The target is a STAS domain-containing protein from Herbidospora.

Target sequence: METAPFLIEIENPEPGTTRLTLSGDFDYTTSGDLAAMTPTLVSHGLMMLEVDLTGVTFIDSSGLATLIHLYHAAEEHPAEMRFVGMTPYIAHLFEVTALDQVFNLPTSAA

Starting minibinder sequence: SSLKEKYKKEIKDIAEIMLKQTKSFSPKARDIFSKLIKFLVHAVYEGDDEAADGVLSLLIKLAKKLPEKQKKGLMPQLKKTAKVFEKLKKQ

In silico complex, binder last:
């Protein structure tokens, strides 16, 4: 049975803003694709990097590490990074690891 | 196998010291550091070297922003953890 491929989609909805949309399994086998793109994503003129994880079906610690490195790159540029979509699964993982607070995400109500 | 378990235990022991240190932090800093320290130990015990490296680097970066007294208490523990983790990775 065919699994959904890991896809990276890049959009520029307005000047200085890059929208990064990930879908599929974001794990040790696929995270390298995003890691390789980090220097290009965080480049001249970037002010806001929006990350949409709504389509991510699975994420492991390698995927999380890649997001941490992307966050560091944006911070050092500097540029803001924020998440514009994620599943309850990913939101919970961010909460238990404190990455929601590191990434300045809204806290869960309950 | 026994040497890997020794290094993992050593990291866990250092983490317990660090967790006690966080009790004097502001409520926000305490929550962030305690969760990240626990995440680090989890990644180490799972053998996830990339996640452990990422979390450890994040902890060090955040610790540099702590008030001087708290930074001076925590930074040596993080550096000790990094040294033990380098030994663990070589096993």
């Amino acid at each position: 049975m065919e699994t959904a491929p890991f896809l990276i989609e890049i959009e520029n909805p307005e000047p200085g803003t890059t929208r990064l949309t990930l879908s599929g399994d974001f794990d040790y086998t696929t995270s390298g694709d995003l890691a390789a793109m980090t220097p290009t994503l965080v480049s001249h003129g970037l002010m806001m990097l929006e990350v949409d994880l709504t389509g991510v079906t699975f994420i492991d610690s390698s995927g999380l590490a890649t997001l941490i490195h992307l966050y560091h790159a944006a911070e050092e540029h500097p540029a803001e990074m924020r998440f514009v979509g994620m599943t309850p699964y990913i939101a919970h993982l961010f909460e238990v690891t404190a990455l929601d607070q590191v990434f300045n995400l809204p806290t869960s109500a309950a | 196998s026994s040497l890997k378990e020794k290094y993992k235990k050593e990291i866990k022991d250092i983490a317990e010291i660090m967790l006690k240190q966080t009790k004097s932090f502001s409520p926000k800093a305490r929550d962030i550091f305690s969760k990240l320290i626990k995440f680090l130990v989890h990644a180490v015990y799972e053998g996830d070297d990339e996640a452990a490296d990422g979390v450890l680097s994040l902890l060090i970066k955040l610790a540099k922003k702590l008030p001087e007294k708290q930074k001076k208490g925590l930074m040596p523990q993080l550096k000790k953890t990094a040294k033990v983790f380098e030994k663990l990775k070589k096993q």

All structures described here, and all gains, losses and neutral effects, are computed estimates rather than measurements.

Step 1 introduces Leu36Gln into helix 2 of the starting binder, which serves as the initial reference. Leu36 makes only glancing contact with target Thr97, Ala98 and Val102. Relative to the reference, the mutation is predicted to give a poorer binder. The variant cannot be placed reliably on the target, so its contacts are unknown. A polar amide may be ill suited to this largely nonpolar setting, and Leu36 is retained.

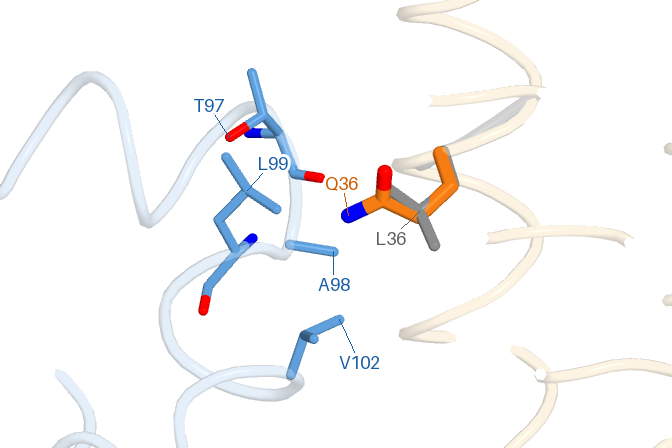
Leu36Gln, laid onto the reference pose near target Thr97, Ala98, Leu99 and Val102, with the old side chain gray, the new one orange and target residues blue. The close-ups each come from a single predicted structure, whose polar contacts are dashed; the text follows the consensus of the predictions, so the two can differ.

Step 2 makes Glu50Tyr in binder helix 3, where the glutamate only grazes target Ala65. The variant is expected to be far better able to bind the target. Tyr50 packs against target Ala65, Thr66 and His69 and forms a backbone hydrogen bond with His69, while binder Phe39 gains contact with target Ile68. The aromatic ring probably covers a stretch of target helix that the charged, flexible glutamate leaves exposed. This variant becomes the reference.

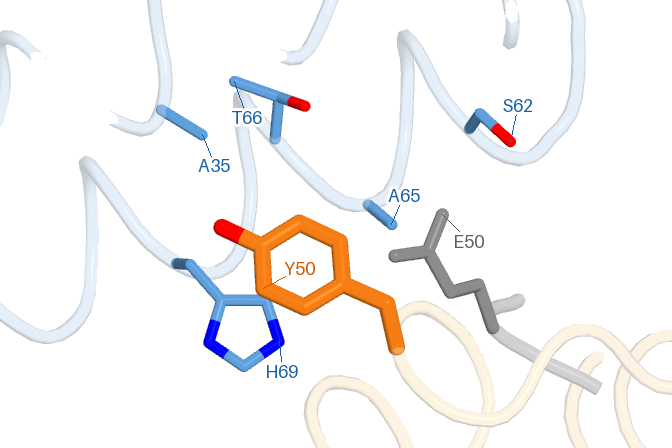
Glu50Tyr, with target Ala35, Ser62, Ala65, Thr66 and His69.

Step 3 tests Ser57Asp, also in helix 3, at a serine in marginal contact with target His72. With the mutation introduced, the computed affinity holds about steady. Asp57 rests more fully against His72, but the cost of partly desolvating a carboxylate may offset the added contact. The reference keeps Ser57.

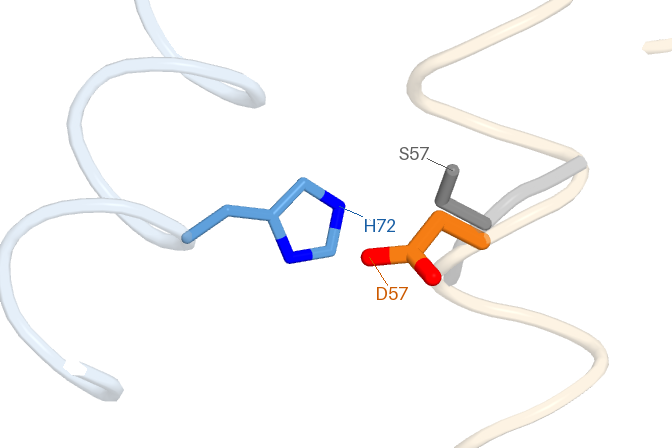
Ser57Asp, with target His72.

Step 4, Lys61Thr, replaces a helix 3 lysine that lies against target His72, hydrogen bonds to it, and forms salt bridges with target Glu75 and Glu76. The predicted effect on binding is detrimental. Thr61 scarcely reaches His72. Binder Phe39 also loses contact with target Ile68, and binder Gly54 loses its backbone hydrogen bond to His72. Threonine presumably lacks both the length and the charge to engage the acidic pair, and the mutation is dropped.

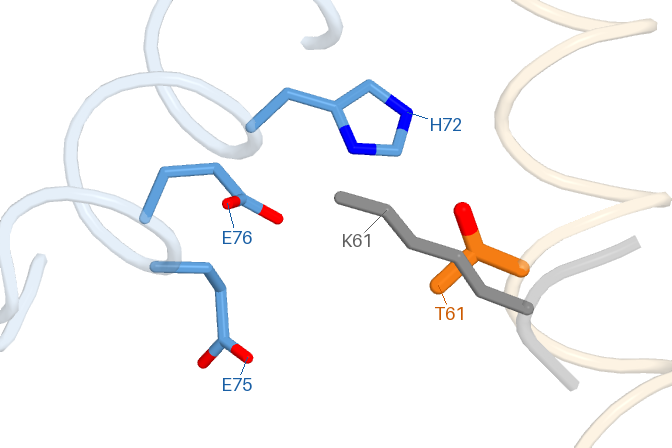
Lys61Thr, with target His72, Glu75 and Glu76.

Step 5 tries Lys61Leu at the same lysine, the partner of target His72, Glu75 and Glu76. Put simply, the binder is predicted to stick less tightly. Leu61 still packs against His72, but the hydrogen bond and salt bridges are gone, as is the contact of binder Phe39 with target Ile68. Together with the threonine variant, this suggests that packing alone cannot replace the charged amino group. Lys61 stays.

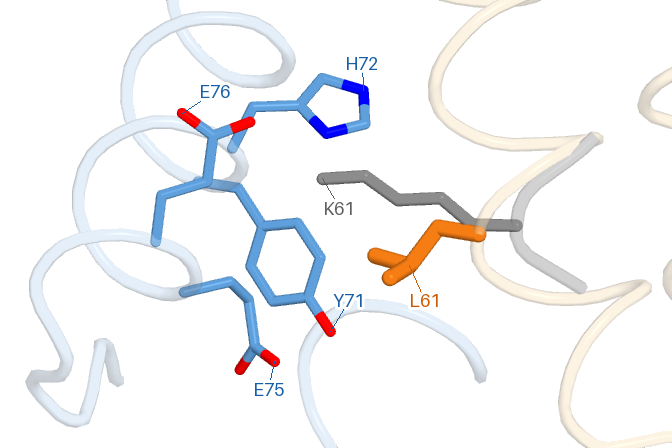
Lys61Leu, with target Tyr71, His72, Glu75 and Glu76.

In step 6 the binder is changed by Asp48Asn, in the loop between helices 2 and 3, where the aspartate hydrogen bonds to target Ser61 and Ser62. What follows is a predicted enhancement of binding. Asn48 keeps the bond to Ser62, and binder Glu46 takes up the bond to Ser61. The neutral amide may relieve repulsion in this acidic stretch of the binder while preserving a polar group of the same size. The mutation joins Glu50Tyr in the reference.

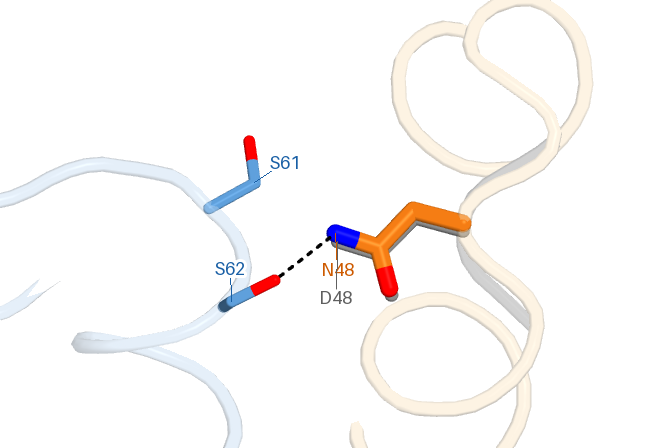
Asp48Asn, with target Ser61 and Ser62.

Step 7, Tyr50Glu, returns the starting residue to the position where tyrosine lies across target Ala65, Thr66 and His69. Compared with the reference, the result is a poorer binder in the prediction. Glu50 makes only slight contact with Ala65, which supports the inference that the ring's coverage of this helix matters with either residue at binder position 48. Tyr50 is retained.

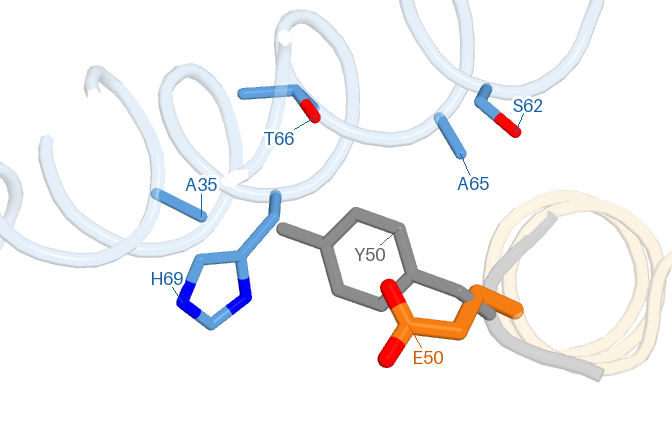
Tyr50Glu, with target Ala35, Ser62, Ala65, Thr66 and His69.

Step 8 makes Val84Ile in binder helix 4, at a residue with no persistent contact with the target. The variant is expected to be about as able to bind as the reference. Ile84 likewise stays clear of the target, so the extra carbon probably has nothing to act on at the interface. The mutation is not carried forward.

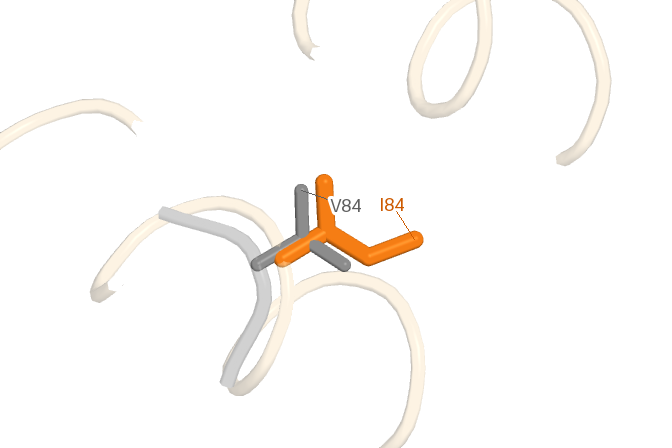
Val84Ile, with no target residue near enough to be drawn.

Step 9 tests Asn48Leu at the loop residue that hydrogen bonds to target Ser62. With leucine in place, the modelled affinity falls. Leu48 merely brushes target Ser61 and Ser62, and binder Glu46 loses its bond to Ser61. A hydrocarbon side chain offers no partner to the serines, which likely explains the loss. Asn48 remains.

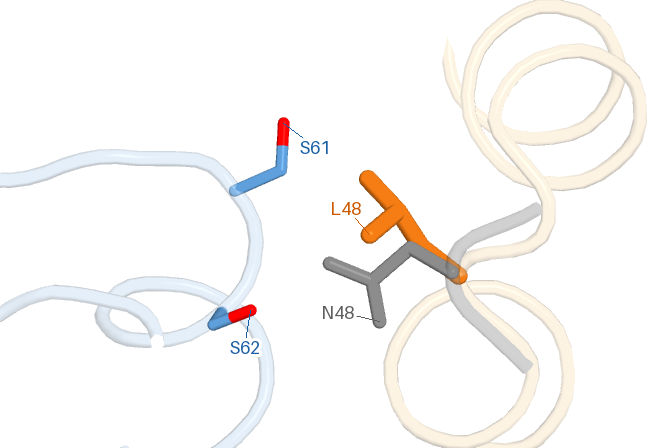
Asn48Leu, with target Ser61 and Ser62.

Step 10, Lys35Phe, alters a helix 2 lysine that hydrogen bonds to the backbone of target Glu95 and runs along target Val96, Thr97 and Ala98. The computed effect on binding is strongly detrimental. No trustworthy bound arrangement emerges for the variant. A plausible reading is that this site suits a slender chain with a hydrogen bond donor at its tip, and a rigid phenyl ring supplies neither feature. The reference keeps Lys35.

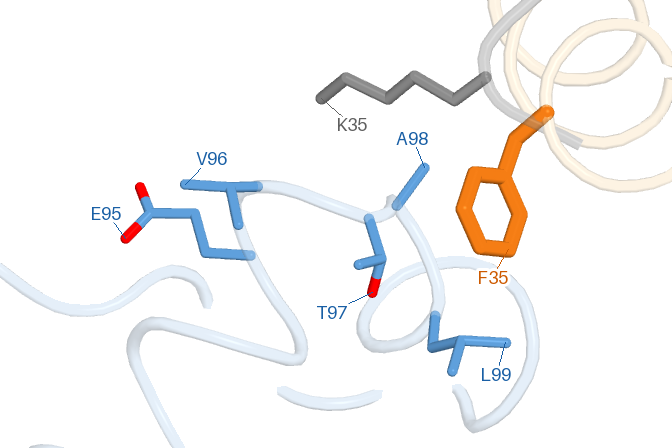
Lys35Phe, with target Glu95, Val96, Thr97, Ala98 and Leu99.

Step 11 introduces Ala51Met in helix 3, where the alanine sits against target Ser61. The binder is predicted to hold the target less tightly. Met51 reaches target Leu64 and Ala65 as well as Ser61, and binder Phe39 gains contact with target Leu99. However, binder Asn48 loses its bond to target Ser62, and binder Tyr50 no longer meets target Thr66. The longer side chain seems to make its contacts at the expense of its neighbours, and Ala51 is kept.

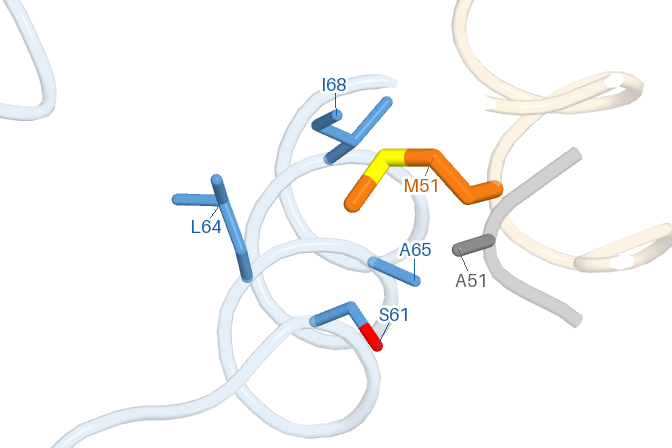
Ala51Met, with target Ser61, Leu64, Ala65 and Ile68.

In step 12 the change is Asp53Glu, at a helix 3 residue that skims target His69. No net effect on binding is predicted. Glu53 touches His69 just as lightly, although binder Gly54 gains a backbone hydrogen bond to that histidine. The side chain keeps its charge and appears too peripheral for its length to matter. The reference is unchanged.

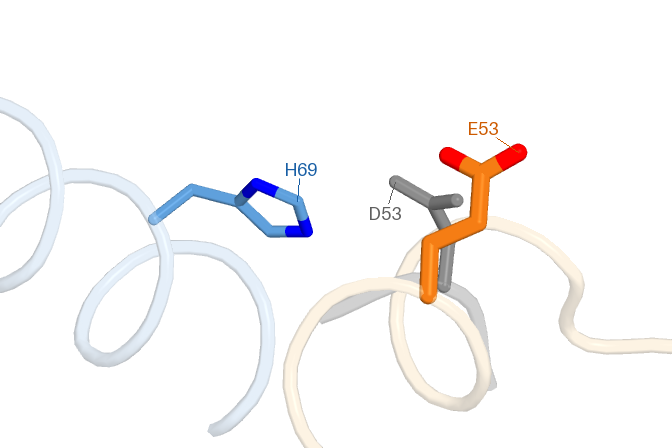
Asp53Glu, with target His69.

Step 13 makes Leu58Trp in helix 3, where the leucine nestles against target His72 and Val102. Relative to the reference, this gives a far poorer predicted binder. Its position on the target is too uncertain for contacts to be assigned. The indole may simply be too large for the space that leucine occupies, and the mutation is set aside.

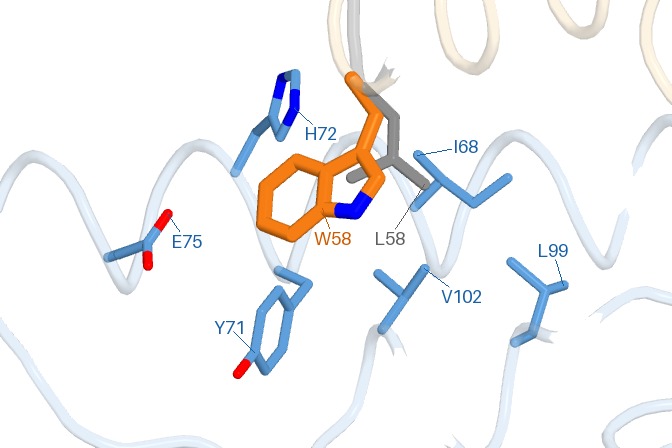
Leu58Trp, with target Ile68, Tyr71, His72, Glu75, Leu99 and Val102.

Step 14 tries Leu58Phe at the same contact with target His72 and Val102. The variant is expected to be much less able to bind. Phe58 nevertheless meets target Ile68, Tyr71, His72, Leu99, Val102 and Phe103, and binder Phe39 gains contact with Leu99. These contacts do not explain the loss, though the two aromatic variants together suggest that a bulky, rigid ring is hard to accommodate here. Leu58 stays.

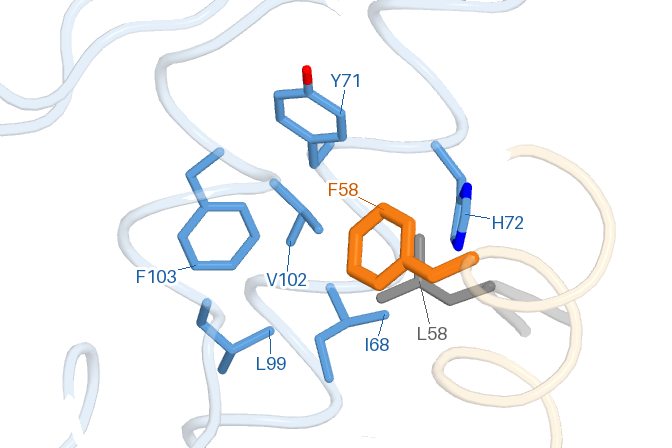
Leu58Phe, with target Ile68, Tyr71, His72, Leu99, Val102 and Phe103.

Step 15, Asp53Asn, removes the charge from the binder aspartate at the fringe of target His69. The computed affinity stays roughly level. Asn53 has no lasting contact with the target, so charge seems to matter as little as length at this position. Asp53 is retained.

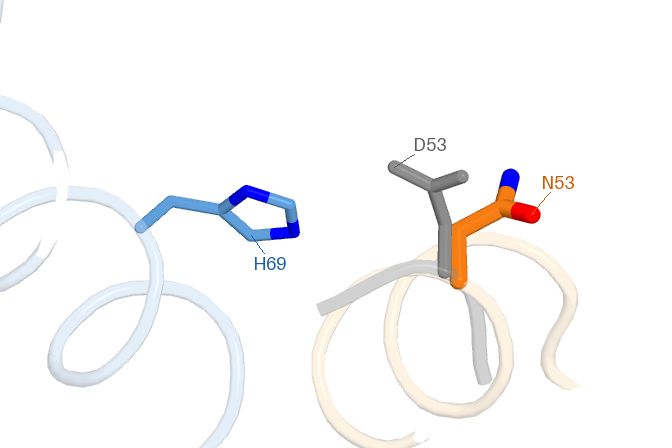
Asp53Asn, with target His69.

Step 16 introduces Ala43Val in binder helix 2, where the alanine has no consistent contact with the target. The predicted effect on binding is favorable. Val43 only just reaches target Ser61, too little to explain the gain. The branched side chain may instead improve packing within the binder next to the interface. The mutation enters the reference alongside Asp48Asn+Glu50Tyr.

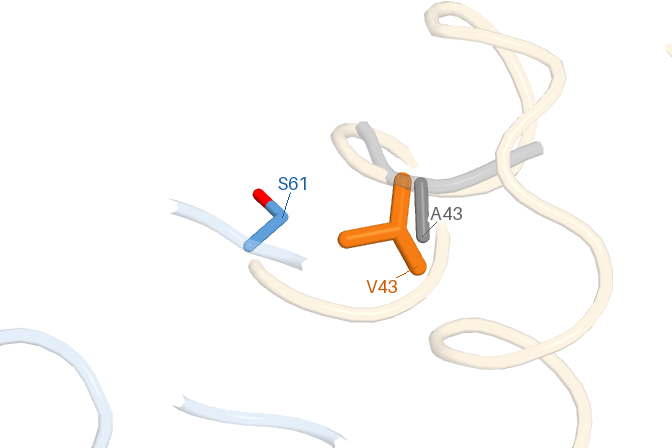
Ala43Val, with target Ser61.

Step 17 tests Phe39Arg in helix 2, where the ring presses against target Leu64 and Thr97. In short, the binder is modelled as sticking far less tightly. Arg39 keeps contact with Thr97 and hydrogen bonds to target Ser61, but leaves Leu64. Binder Tyr50 gains contact with target Ser62 and a hydrogen bond to target Thr66, while the backbone hydrogen bonds linking binder Tyr50 and Gly54 to target His69 and His72 disappear. A charge in this hydrophobic patch is probably costly and may also shift helix 3. Phe39 is kept.

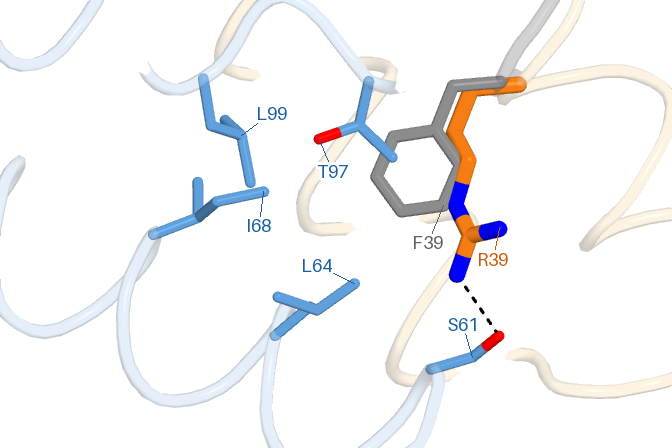
Phe39Arg, with target Ser61, Leu64, Ile68, Thr97 and Leu99.

In step 18 the binder receives Asn48His, at the loop asparagine bonded to target Ser62. What follows is a predicted impairment of binding. His48 leans on target Ser61 without bonding to Ser62, and binder Tyr50 loses contact with target Thr66. Although polar, the imidazole apparently cannot reproduce the geometry of the smaller amide. The reference keeps Asn48.

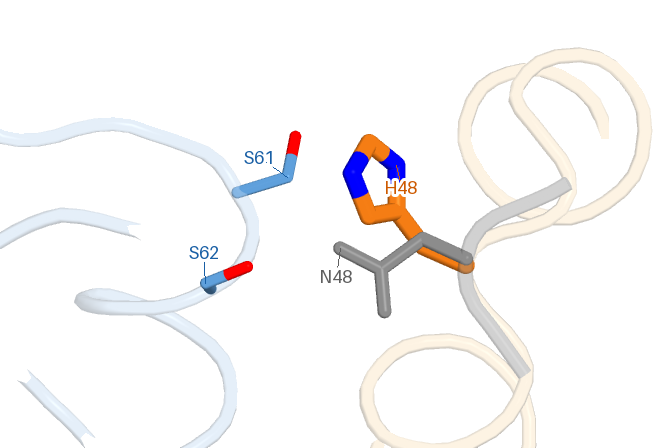
Asn48His, with target Ser61 and Ser62.

Step 19 makes Phe25Leu in a binder loop, at a residue that does not steadily engage the target. The mutation is predicted to give a binder roughly equivalent to the reference. Leu25 also lies away from the interface, where one hydrophobic residue can presumably stand in for the other. The mutation is not adopted.

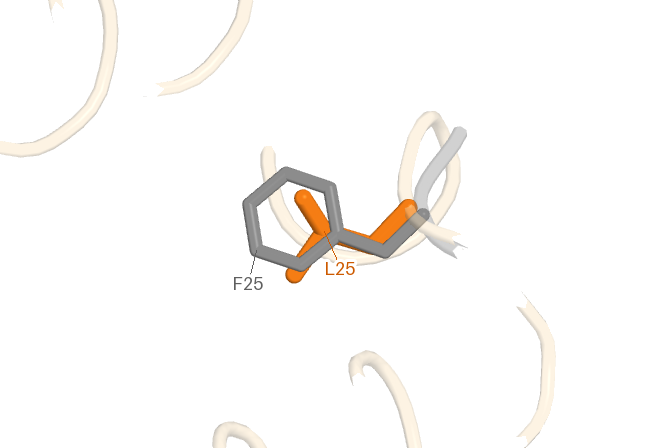
Phe25Leu, with no target residue near enough to be drawn.

The highest-ranked variant of the series is Ala43Val+Asp48Asn+Glu50Tyr. It is predicted to bind far better than the starting design, and its interface is modelled with confidence.

Final sequence: SSLKEKYKKEIKDIAEIMLKQTKSFSPKARDIFSKLIKFLVHVVYEGNDYAADGVLSLLIKLAKKLPEKQKKGLMPQLKKTAKVFEKLKKQ

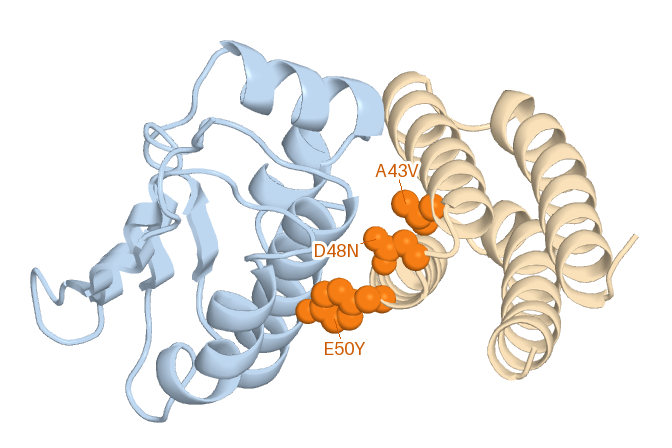
The whole final complex, with the target pale blue, the binder pale orange and the side chains of Ala43Val+Asp48Asn+Glu50Tyr as orange spheres.

The predictions favor a binder that sets helices 2 and 3 against two target segments, Ser61 to Glu76 and Glu95 to Val102. On binder helix 3, they favor tyrosine over glutamate at position 50 to cover target Ala65, Thr66 and His69, and a small residue at 51 beside target Ser61. Position 58 is best served by leucine against target Tyr71, His72 and Val102, and position 61 by a long, positively charged side chain that reaches target His72 and Glu75.

On binder helix 2, the preferred residues are lysine at 35, bonded to the backbone of target Glu95, a hydrophobic ring at 39, against target Leu64 and Thr97, and nonpolar Leu36 and Val43, which may act indirectly. Binder Asp31 and Ile32 contact target Gln101, but their contribution is untested. In the connecting loop, a compact neutral amide at 48 suits target Ser62, with binder Glu46 engaging target Ser61.

The predictions weigh most heavily against aromatic rings at binder positions 35 and 58 and arginine at 39. They also disfavor glutamine at 36, leucine or histidine at 48, methionine at 51 and loss of the lysine at 61, whereas the mutations tried at 25, 53, 57 and 84 make little difference. Added contact alone is a poor guide, since larger side chains at 51 and 58 can touch more of the target and still lower the predicted affinity.